Biochemist: The target is a DksA/TraR C4-type zinc finger from Syntrophomonas zehnderi.

Target sequence: MDERQQILARKMQLEQLIQNKQEIIMIPLSEWTDELSSYDQHSADNATDLYEREKNIGILELLELELEKVNDALNRYDLGQRAICSICGQPIEPQRLKRLVSTTVCSQCAHYYD

Starting minibinder: WSEELLSLLLQILKKMMEDGADPDEIRKAIDIFFVIIYYMRRRAKRNGEKTEEIDESASELIDFLIEVDDN

Here is the predicted structure of the unmutated complex.
């Protein structure tokens, strides 16, 4: 599988993971809105559901951040800039590109820049 | 400090995969580690600290998530 296909495959996998998390979060939220208008929240089971909801929202945020990075990497690949650090312009280490499909920065910039 | 914690989390997952741990236990560990990374990232942003290495650990954790879901 060539490098573009690897980046694209990760994008598609992330889109599916994000969609799954959005459906889990949004379906219960929609149902809770209707239930709150009907009657009060129940027992400790509701507290457990709210905890799981907060957990899934946090995971979703990290997945969305990764998708944004993957889209940037794919765009940079199509511009012929995949292997060029977006901060300093130096080459990104080849083993870093293999380990971090979504990276657009070299190890020096990842460590020292914001 | 936080880099050491992030490296340890990923090493734990790698060892669980190598030892043939139950995929459901690996998924639970991945979820817990996502939450840890999420709060580390929030703390770093609140303190004006850089998040790129935290985000890279999240990227690597996502690799484990994709791998365990494919099995």
């Amino acid at each position: 599988m060539d490098e573009r296909q690897q980046i694209l495959a990760r994008k598609m996998q992330l889109e599916q993971l994000i969609q799954n998390k959005q459906e889990i979060i949004m379906i219960p939220l929609s149902e809770w809105t209707d239930e709150l208008s009907s009657y009060d929240q129940h027992s400790a089971d509701n507290a457990t559901d709210l905890y799981e909801r907060e957990k899934n929202i946090g995971i979703l945020e990290l997945l969305e951040l990764e998708l944004e990075k993957v889209n940037d990497a794919l765009n940079r690949y199509d511009l012929g800039q995949r292997a060029i650090c977006s901060i300093c312009g130096q080459p990104i280490e080849p083993q870093r590109l293999k380990r971090l499909v979504s990276t657009t920065v070299c190890s020096q910039c990842a460590h020292y820049y914001d | 400090w936080s880099e050491e914690l992030l490296s340890l989390l990923l090493q734990i997952l790698k060892k669980m995969m190598e030892d043939g741990a139950d995929p459901d236990e690996i998924r639970k560990a991945i979820d817990i580690f996502f939450v840890i990374i999420y709060y580390m990232r929030r703390r770093a942003k609140r303190n004006g600290e850089k998040t790129e290495e935290i985000d890279e650990s999240a990227s690597e954790l996502i690799d484990f998530l994709i791998e365990v879901d494919d099995n």

Structural biologist: Every structure and binding outcome here is a computed prediction, not a measurement.

Biochemist: Does mutating binder Ile37 to Asp, Arg42 to Tyr and Ile66 to Leu damage the interface?

Structural biologist: Yes, binding likely suffers badly, and no reliable complex emerges. In the starting design, Ile37 on helix 2 packs against target Leu62, Ile66 on helix 3 meets target Gln13, and Arg42 has no regular partner. A charge against leucine may be costly, though the mutations cannot be separated.

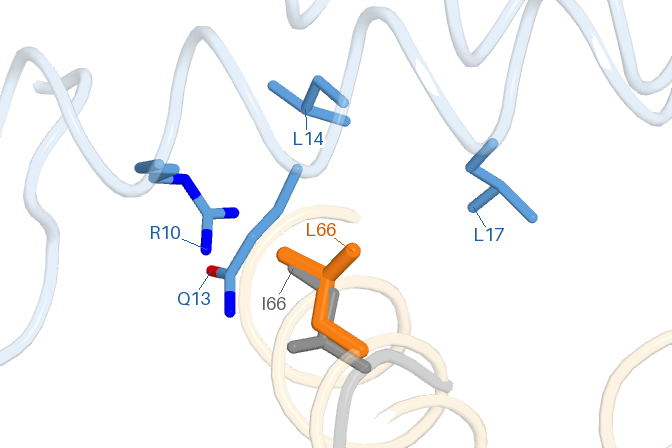
Ile66 to Leu near target Gln13 and Leu17, with the old side chain gray, the new one orange and target residues blue. Only one of the repeated predictions is pictured each time, with dashes for its possible hydrogen bonds; the discussion ignores those that don't recur across predictions.

Biochemist: With Glu3 to Asn, Phe34 to Tyr and Lys50 to Arg, does the binder hold more tightly?

Structural biologist: No, less tightly, the prediction says. In the loop, Arg50 trades packing on target His111 and Asp114 for a hydrogen bond to target Cys109's backbone. Tyr34 keeps target Ile59 and Leu62, but its hydroxyl may suit that greasy patch poorly. Position 3 hardly participates.

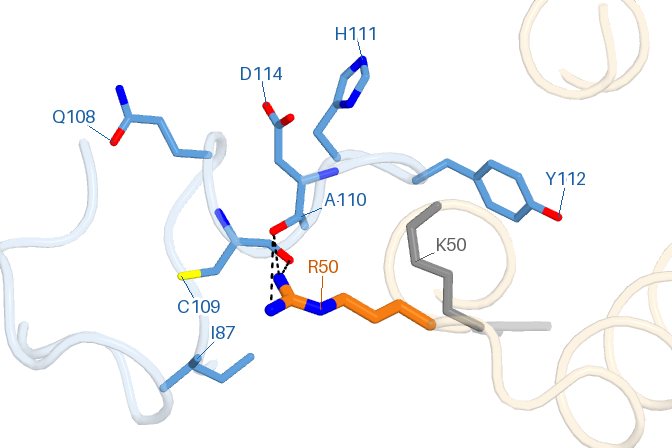
Lys50 to Arg near target Cys109, His111 and Asp114.

Biochemist: How would you classify Ser59 to Met, Glu60 to Met and Asp63 to Glu?

Structural biologist: Strongly affinity-reducing in the model, with no dependable pose. On helix 3, Ser59 hydrogen-bonds to target Arg10, Glu66 and Ser102, while Glu60 and Asp63 form salt bridges with target Arg99 and Arg10, respectively. Methionines probably cannot sustain that polar network.

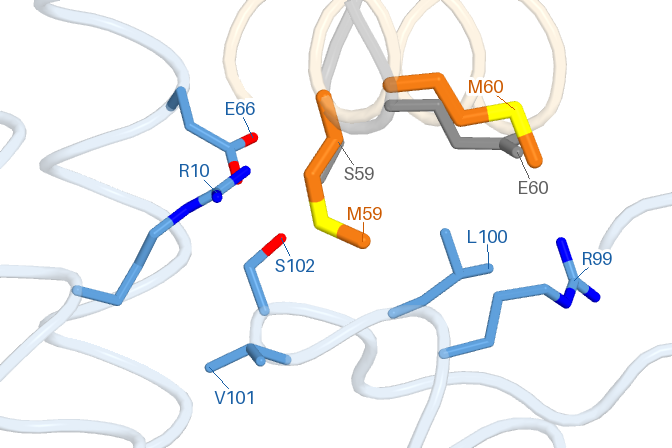
Ser59 to Met and Glu60 to Met near target Arg10, Glu66, Arg99 and Ser102.

Biochemist: What do you predict for Lys28 to Arg, Glu52 to Ile and Glu53 to Ala?

Structural biologist: Probably no change in engagement. Ile52 gives up a salt bridge to target Lys69 and packs on target Ala110 and Asp114. Ala53 loses a hydrogen bond to target His111, and position 28 stays uninvolved. Both glutamates seem dispensable in this pose, so the starting binder remains the working design.

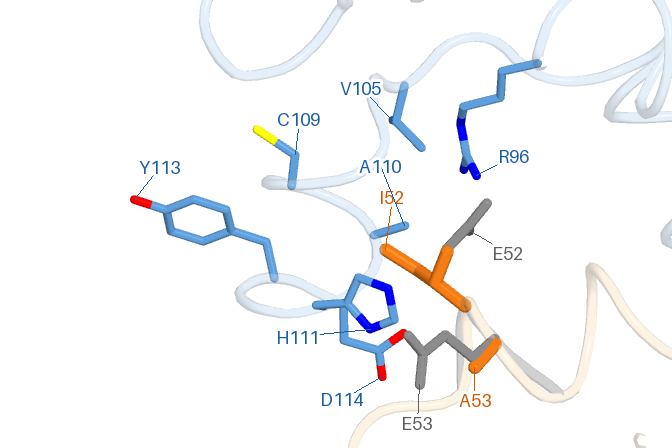
Glu52 to Ile and Glu53 to Ala near target Val105, Ala110 and His111.

Biochemist: How do Glu3 to Asp, Leu65 to Met and Asp70 to His look for binding?

Structural biologist: Unremarkable, with predicted binding about unchanged. Met65, also hydrophobic, takes over leucine's packing on target Leu17. Asp3 and His70 only graze the target. None is kept.

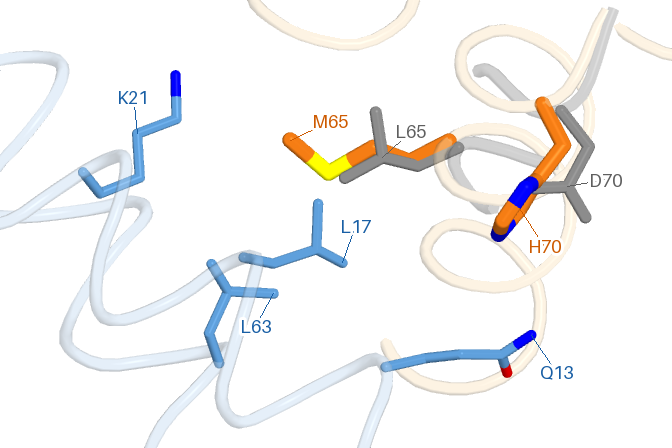
Leu65 to Met and Asp70 to His near target Gln13 and Leu17.

Biochemist: Do Lys50 to Asp and Glu56 to Asn harm the interface?

Structural biologist: Yes, binding likely suffers severely. Asp50 lets go of target His111 and Asp114, perhaps repelled by the latter. Asn56 still touches target Leu100 but, being uncharged, loses glutamate's salt bridge to target Arg96.

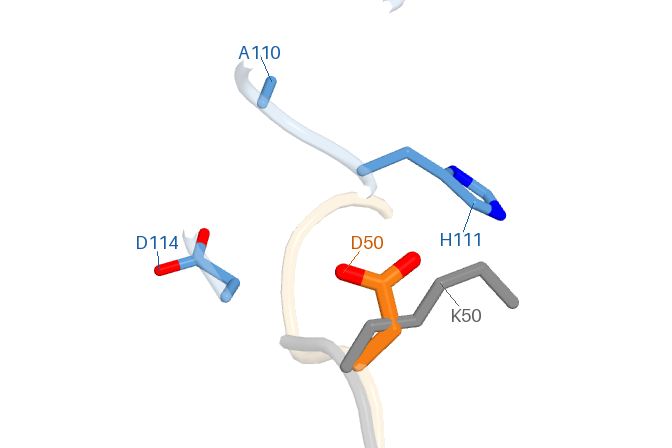
Lys50 to Asp near target His111 and Asp114, with the old binder laid onto the new pose.

Biochemist: Does the mutant with Glu53 to Leu and Asp63 to Thr bind more tightly than the working design?

Structural biologist: Yes, more tightly in the prediction, and the pose shifts. Position 53 leaves target His111 for target Ile87 and Val105, natural partners for leucine. Thr63 replaces the salt bridge to target Arg10 with a hydrogen bond and packs on target Arg99 and Leu100. Binder Glu52 now hydrogen-bonds to target Ser86 and Thr104, and binder Glu56 pairs with target Lys69. This becomes the working design.

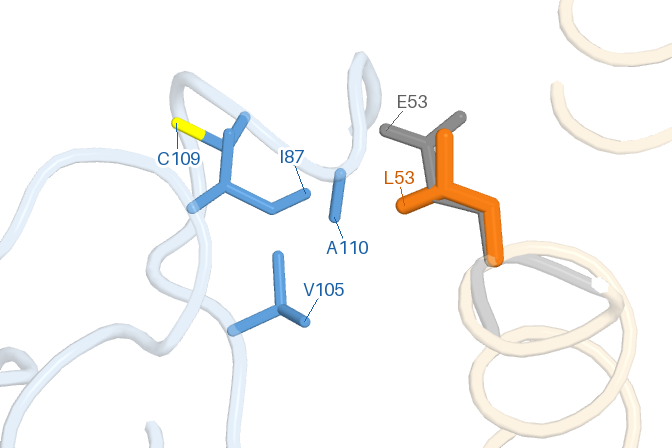
Glu53 to Leu near target Ile87 and Val105, with the old binder laid onto the new pose.

Biochemist: Where would you class Leu53 to Val with Ser59 to His?

Structural biologist: As sharply affinity-reducing, by prediction. The shorter Val53 only brushes target Ile87 and loses target Val105. His59 keeps the hydrogen bond to target Glu66 but drops those to target Lys69 and Ser102, possibly because its ring is too bulky. Binder Glu52 loses its hydrogen bonds too.

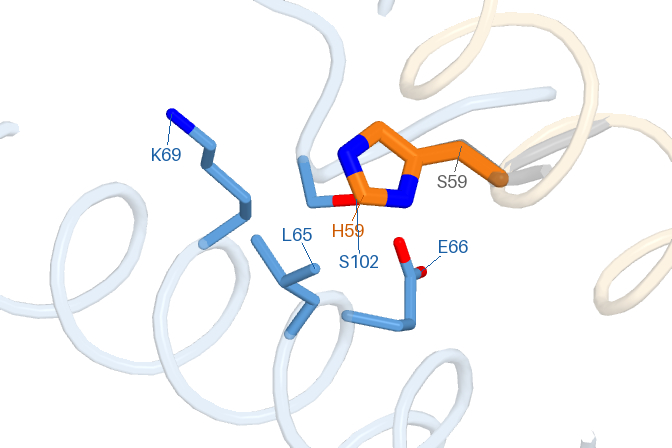
Ser59 to His near target Glu66, Lys69 and Ser102.

Biochemist: What follows from Leu10 to Phe and Leu65 to His?

Structural biologist: Probably no change in engagement. Position 10, on helix 1, has no steady partner either way. His65 loosens the packing on target Leu17 while binder Asp70 gains a hydrogen bond to target Gln13, perhaps compensating. Neither mutation carries forward.

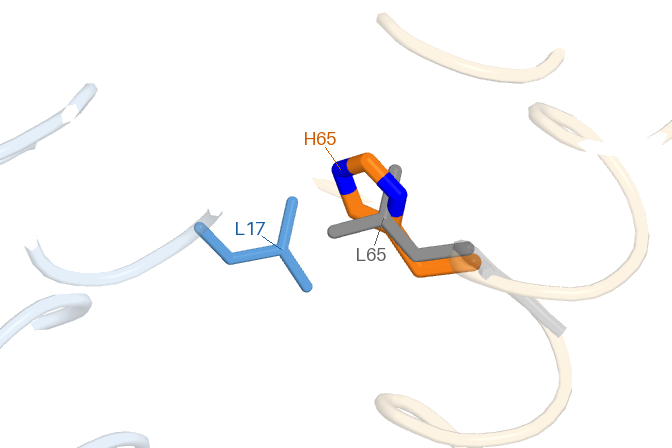
Leu65 to His beside target Leu17.

Biochemist: How about Met40 to Ala, Glu49 to Arg and Asn71 to Gln?

Structural biologist: Promising: predicted binding improves, and all three join the working design. Position 40 is on helix 2, 49 in the loop and 71 at the tail. None steadily touches the target before or after, so contacts don't explain the gain.

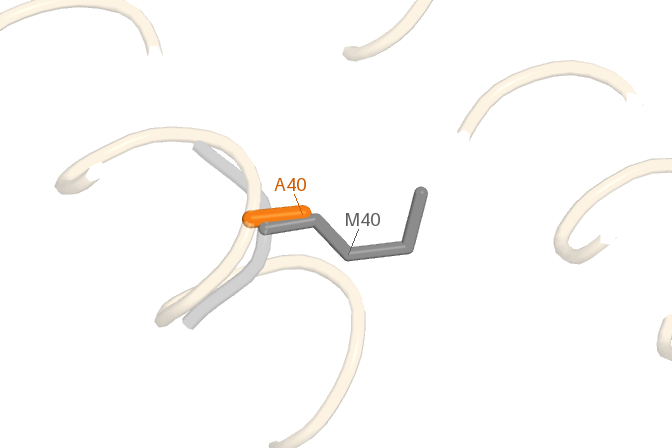
Met40 to Ala, with no target residue close enough to draw.

Biochemist: Is the interface damaged by Glu52 to Val, Glu56 to Val and Leu65 to Tyr?

Structural biologist: Yes, binding likely suffers greatly, and the model finds no convincing placement. In the working design, Glu56 forms salt bridges with target Lys69 and Arg96 and hydrogen-bonds to target Thr103 and Thr104. Valine's side chain can do neither, nor replace Glu52's hydrogen bonds. That seems a likelier cause than Tyr65 replacing the leucine against target Leu17.

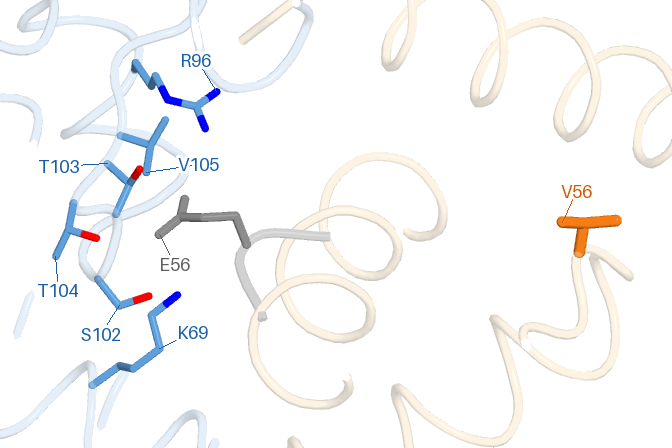
Glu56 to Val near target Lys69, Arg96, Thr103 and Thr104, with the mutant laid onto the earlier pose.

Biochemist: Do Ser7 to Asn, Arg41 to Tyr and Thr63 to Asp tighten binding?

Structural biologist: No, the mutant is predicted to bind far less tightly. Asp63 regains its salt bridge to target Arg10 but loses threonine's packing. On helix 2, Tyr41 keeps target Leu65 and adds target Leu62, while position 7 hardly figures. The pose moves, pulling binder Glu52 off target Ser86 and Thr104, and binder Leu53 off target Ile87.

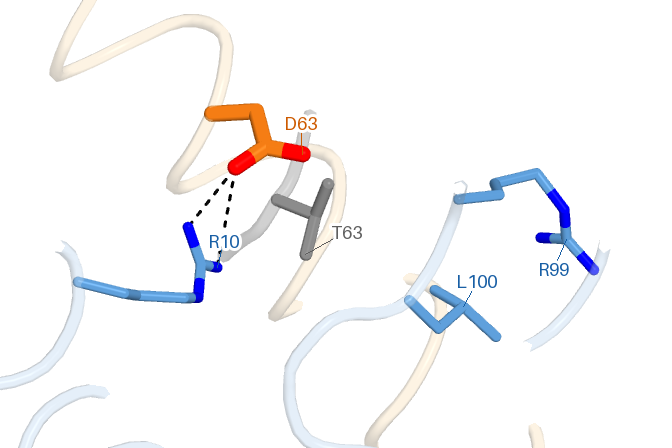
Thr63 to Asp near target Arg10, Arg99 and Leu100.

Biochemist: Classify Phe34 to Val, Glu52 to Asn and Thr63 to Tyr.

Structural biologist: Predicted to be heavily affinity-reducing. Val34 still meets target Ile59 and Leu62, but neighboring helix 2 packing slips. The shorter Asn52 loses glutamate's hydrogen bonds, and Tyr63 leans on target Arg10 without threonine's hydrogen bond. Any of them could contribute.

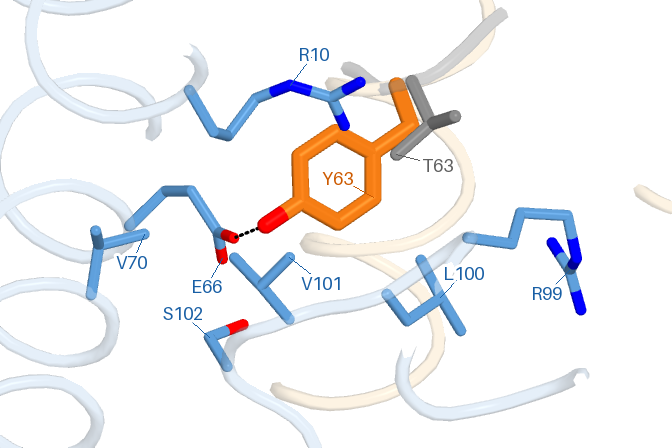
Thr63 to Tyr near target Arg10, Arg99 and Leu100.

Biochemist: What do you expect from Phe34 to Trp and Glu56 to Ser?

Structural biologist: Probably weaker engagement. The larger Trp34 adds target Leu63 to its packing, but Ser56 retains only target Val105, losing glutamate's salt bridges and hydrogen bonds. Binder Asp31 also parts from target Lys55. Extra packing apparently cannot repay those polar losses.

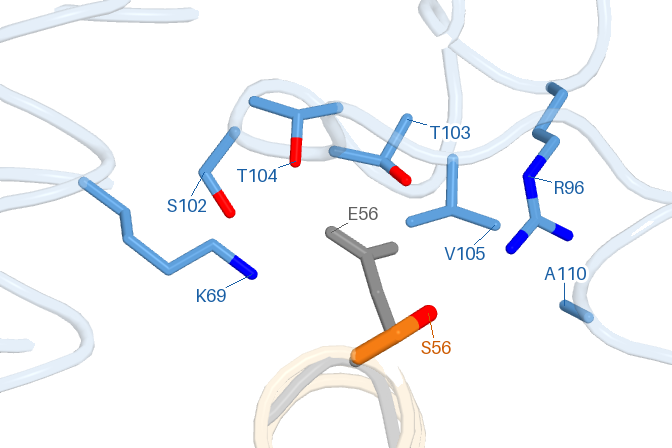
Glu56 to Ser near target Lys69, Arg96, Thr104 and Val105.

Biochemist: How does binding look with Glu3 to Gln, Phe34 to Val and Glu60 to Tyr?

Structural biologist: Poor; predicted binding deteriorates steeply. Tyr60 packs on target Arg99 and Leu100 but forfeits the salt bridge to target Arg96. Val34 keeps its partners with less hydrophobic surface, and binder Asp31 swaps target Lys55 for Lys21. Gln3 adds target Tyr112 to its contact with target Tyr113.

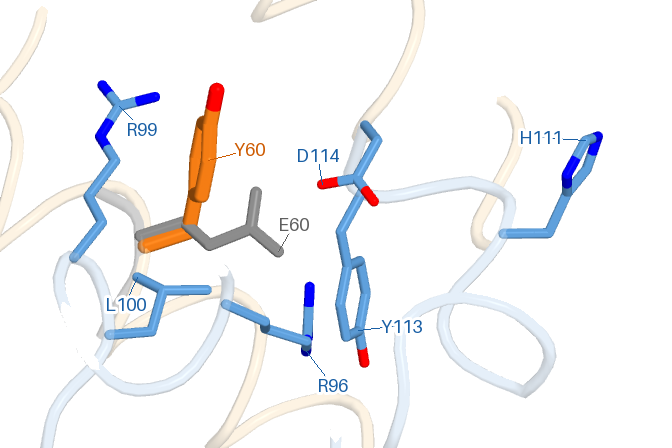
Glu60 to Tyr near target Arg96, Arg99 and Leu100.

Biochemist: Would Lys15 to Glu, Arg27 to Ser and Glu52 to Ile hurt the interface?

Structural biologist: Yes, binding likely suffers. Positions 15 and 27 make no steady contact. Ile52 keeps target Val105 but cannot hydrogen-bond to target Ser86 or Thr104. The same mutation was tolerated earlier, perhaps because the starting pose lacked those bonds.

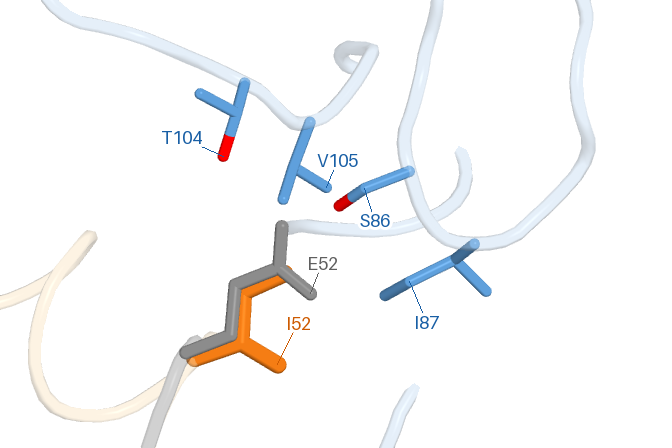
Glu52 to Ile near target Ser86, Thr104 and Val105.

Biochemist: Is binding tighter with Glu4 to Ile, Glu60 to Tyr and Ile62 to Asn?

Structural biologist: No, much less tight in the model. Polar Asn62, on helix 3, only skims target Leu63 and Glu66, where isoleucine packs. Tyr60 hydrogen-bonds to target Arg99 but again lacks the salt bridge, and Ile4 leaves target Tyr113. Lost packing and lost charge may both matter.

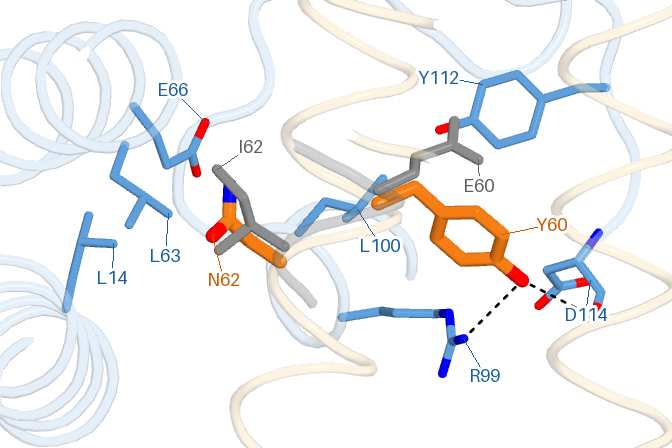
Glu60 to Tyr and Ile62 to Asn near target Leu63, Glu66, Arg99 and Leu100.

Biochemist: Which class fits Ile62 to Trp with Thr63 to Asp?

Structural biologist: Predicted affinity-reducing, by a wide margin. Trp62 spreads onto target Ile59 and Leu62, while binder Leu65 and Ile66 lose target Leu17, suggesting that the ring props the helix away. Asp63 again trades threonine's hydrogen bond and packing for a salt bridge to target Arg10.

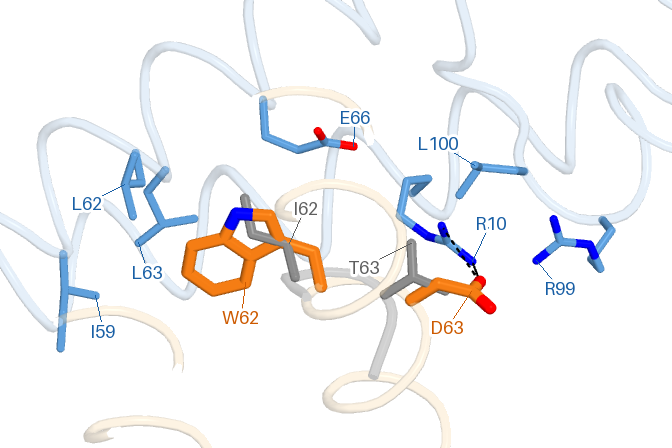
Ile62 to Trp and Thr63 to Asp near target Arg10, Ile59, Leu62 and Leu63.

Biochemist: Predict the consequence of Glu3 to Met, Phe33 to Leu and Glu67 to Asn.

Structural biologist: Probably stronger engagement, and all three are kept. Met3 releases target Tyr113, Asn67 gives up a salt bridge to target Arg99, and position 33 stays out of contact. Binder Ser59 gains a backbone hydrogen bond to target Arg10 and packing on target Leu100, but loses target Ser102. These exchanges don't clearly explain the improvement.

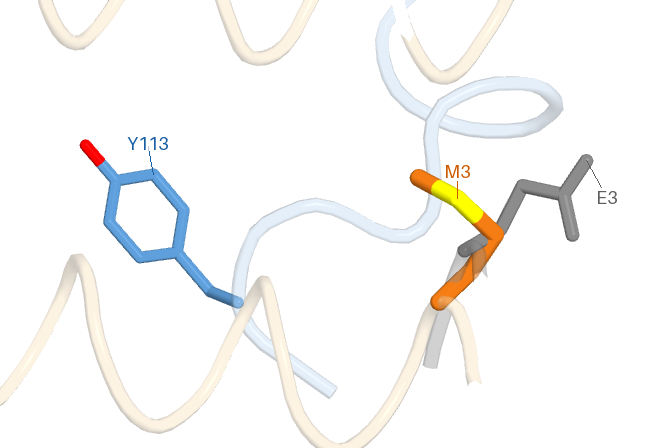
Glu3 to Met near target Tyr113.

Biochemist: Which design is best overall?

Structural biologist: That one, with a confidently modelled interface and far better predicted binding than the start. It carries Met3, Leu33, Ala40, Arg49, Leu53, Thr63, Asn67 and Gln71.

Final sequence: WSMELLSLLLQILKKMMEDGADPDEIRKAIDILFVIIYYARRRAKRNGRKTELIDESASELITFLINVDDQ

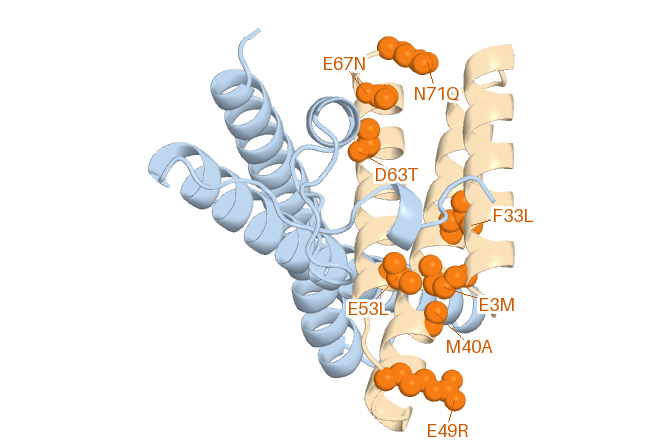
The final complex, with the target pale blue, the binder pale orange and side chains that differ from the start as orange spheres.

Biochemist: What does this target want from a binder?

Structural biologist: Mutations came in groups, so individual preferences are inferences. On binder helix 2, the predictions favor Phe34, Ile37 and Tyr38 covering the hydrophobic patch around target Ile59 and Leu62, with Asp31 pairing with target Lys55.

On helix 3, they favor acids at binder positions 56 and 60, facing target Lys69, Arg96 and Arg99, and Glu52 hydrogen-bonding to target Ser86. Small hydroxyl side chains suit binder 59 and 63, near target Glu66 and Arg10. Medium-sized hydrophobic ones suit binder 53 and 62, against target Ile87 and Leu63 respectively, while binder 65 is more forgiving.

They disfavor removing the charge at binder 56 or 60, adding bulk at 59, 62 or 63, shrinking 34, and putting polar side chains at 37 or 62. Nor does a salt bridge guarantee better predicted binding: both mutants that restore Asp63 fare far worse.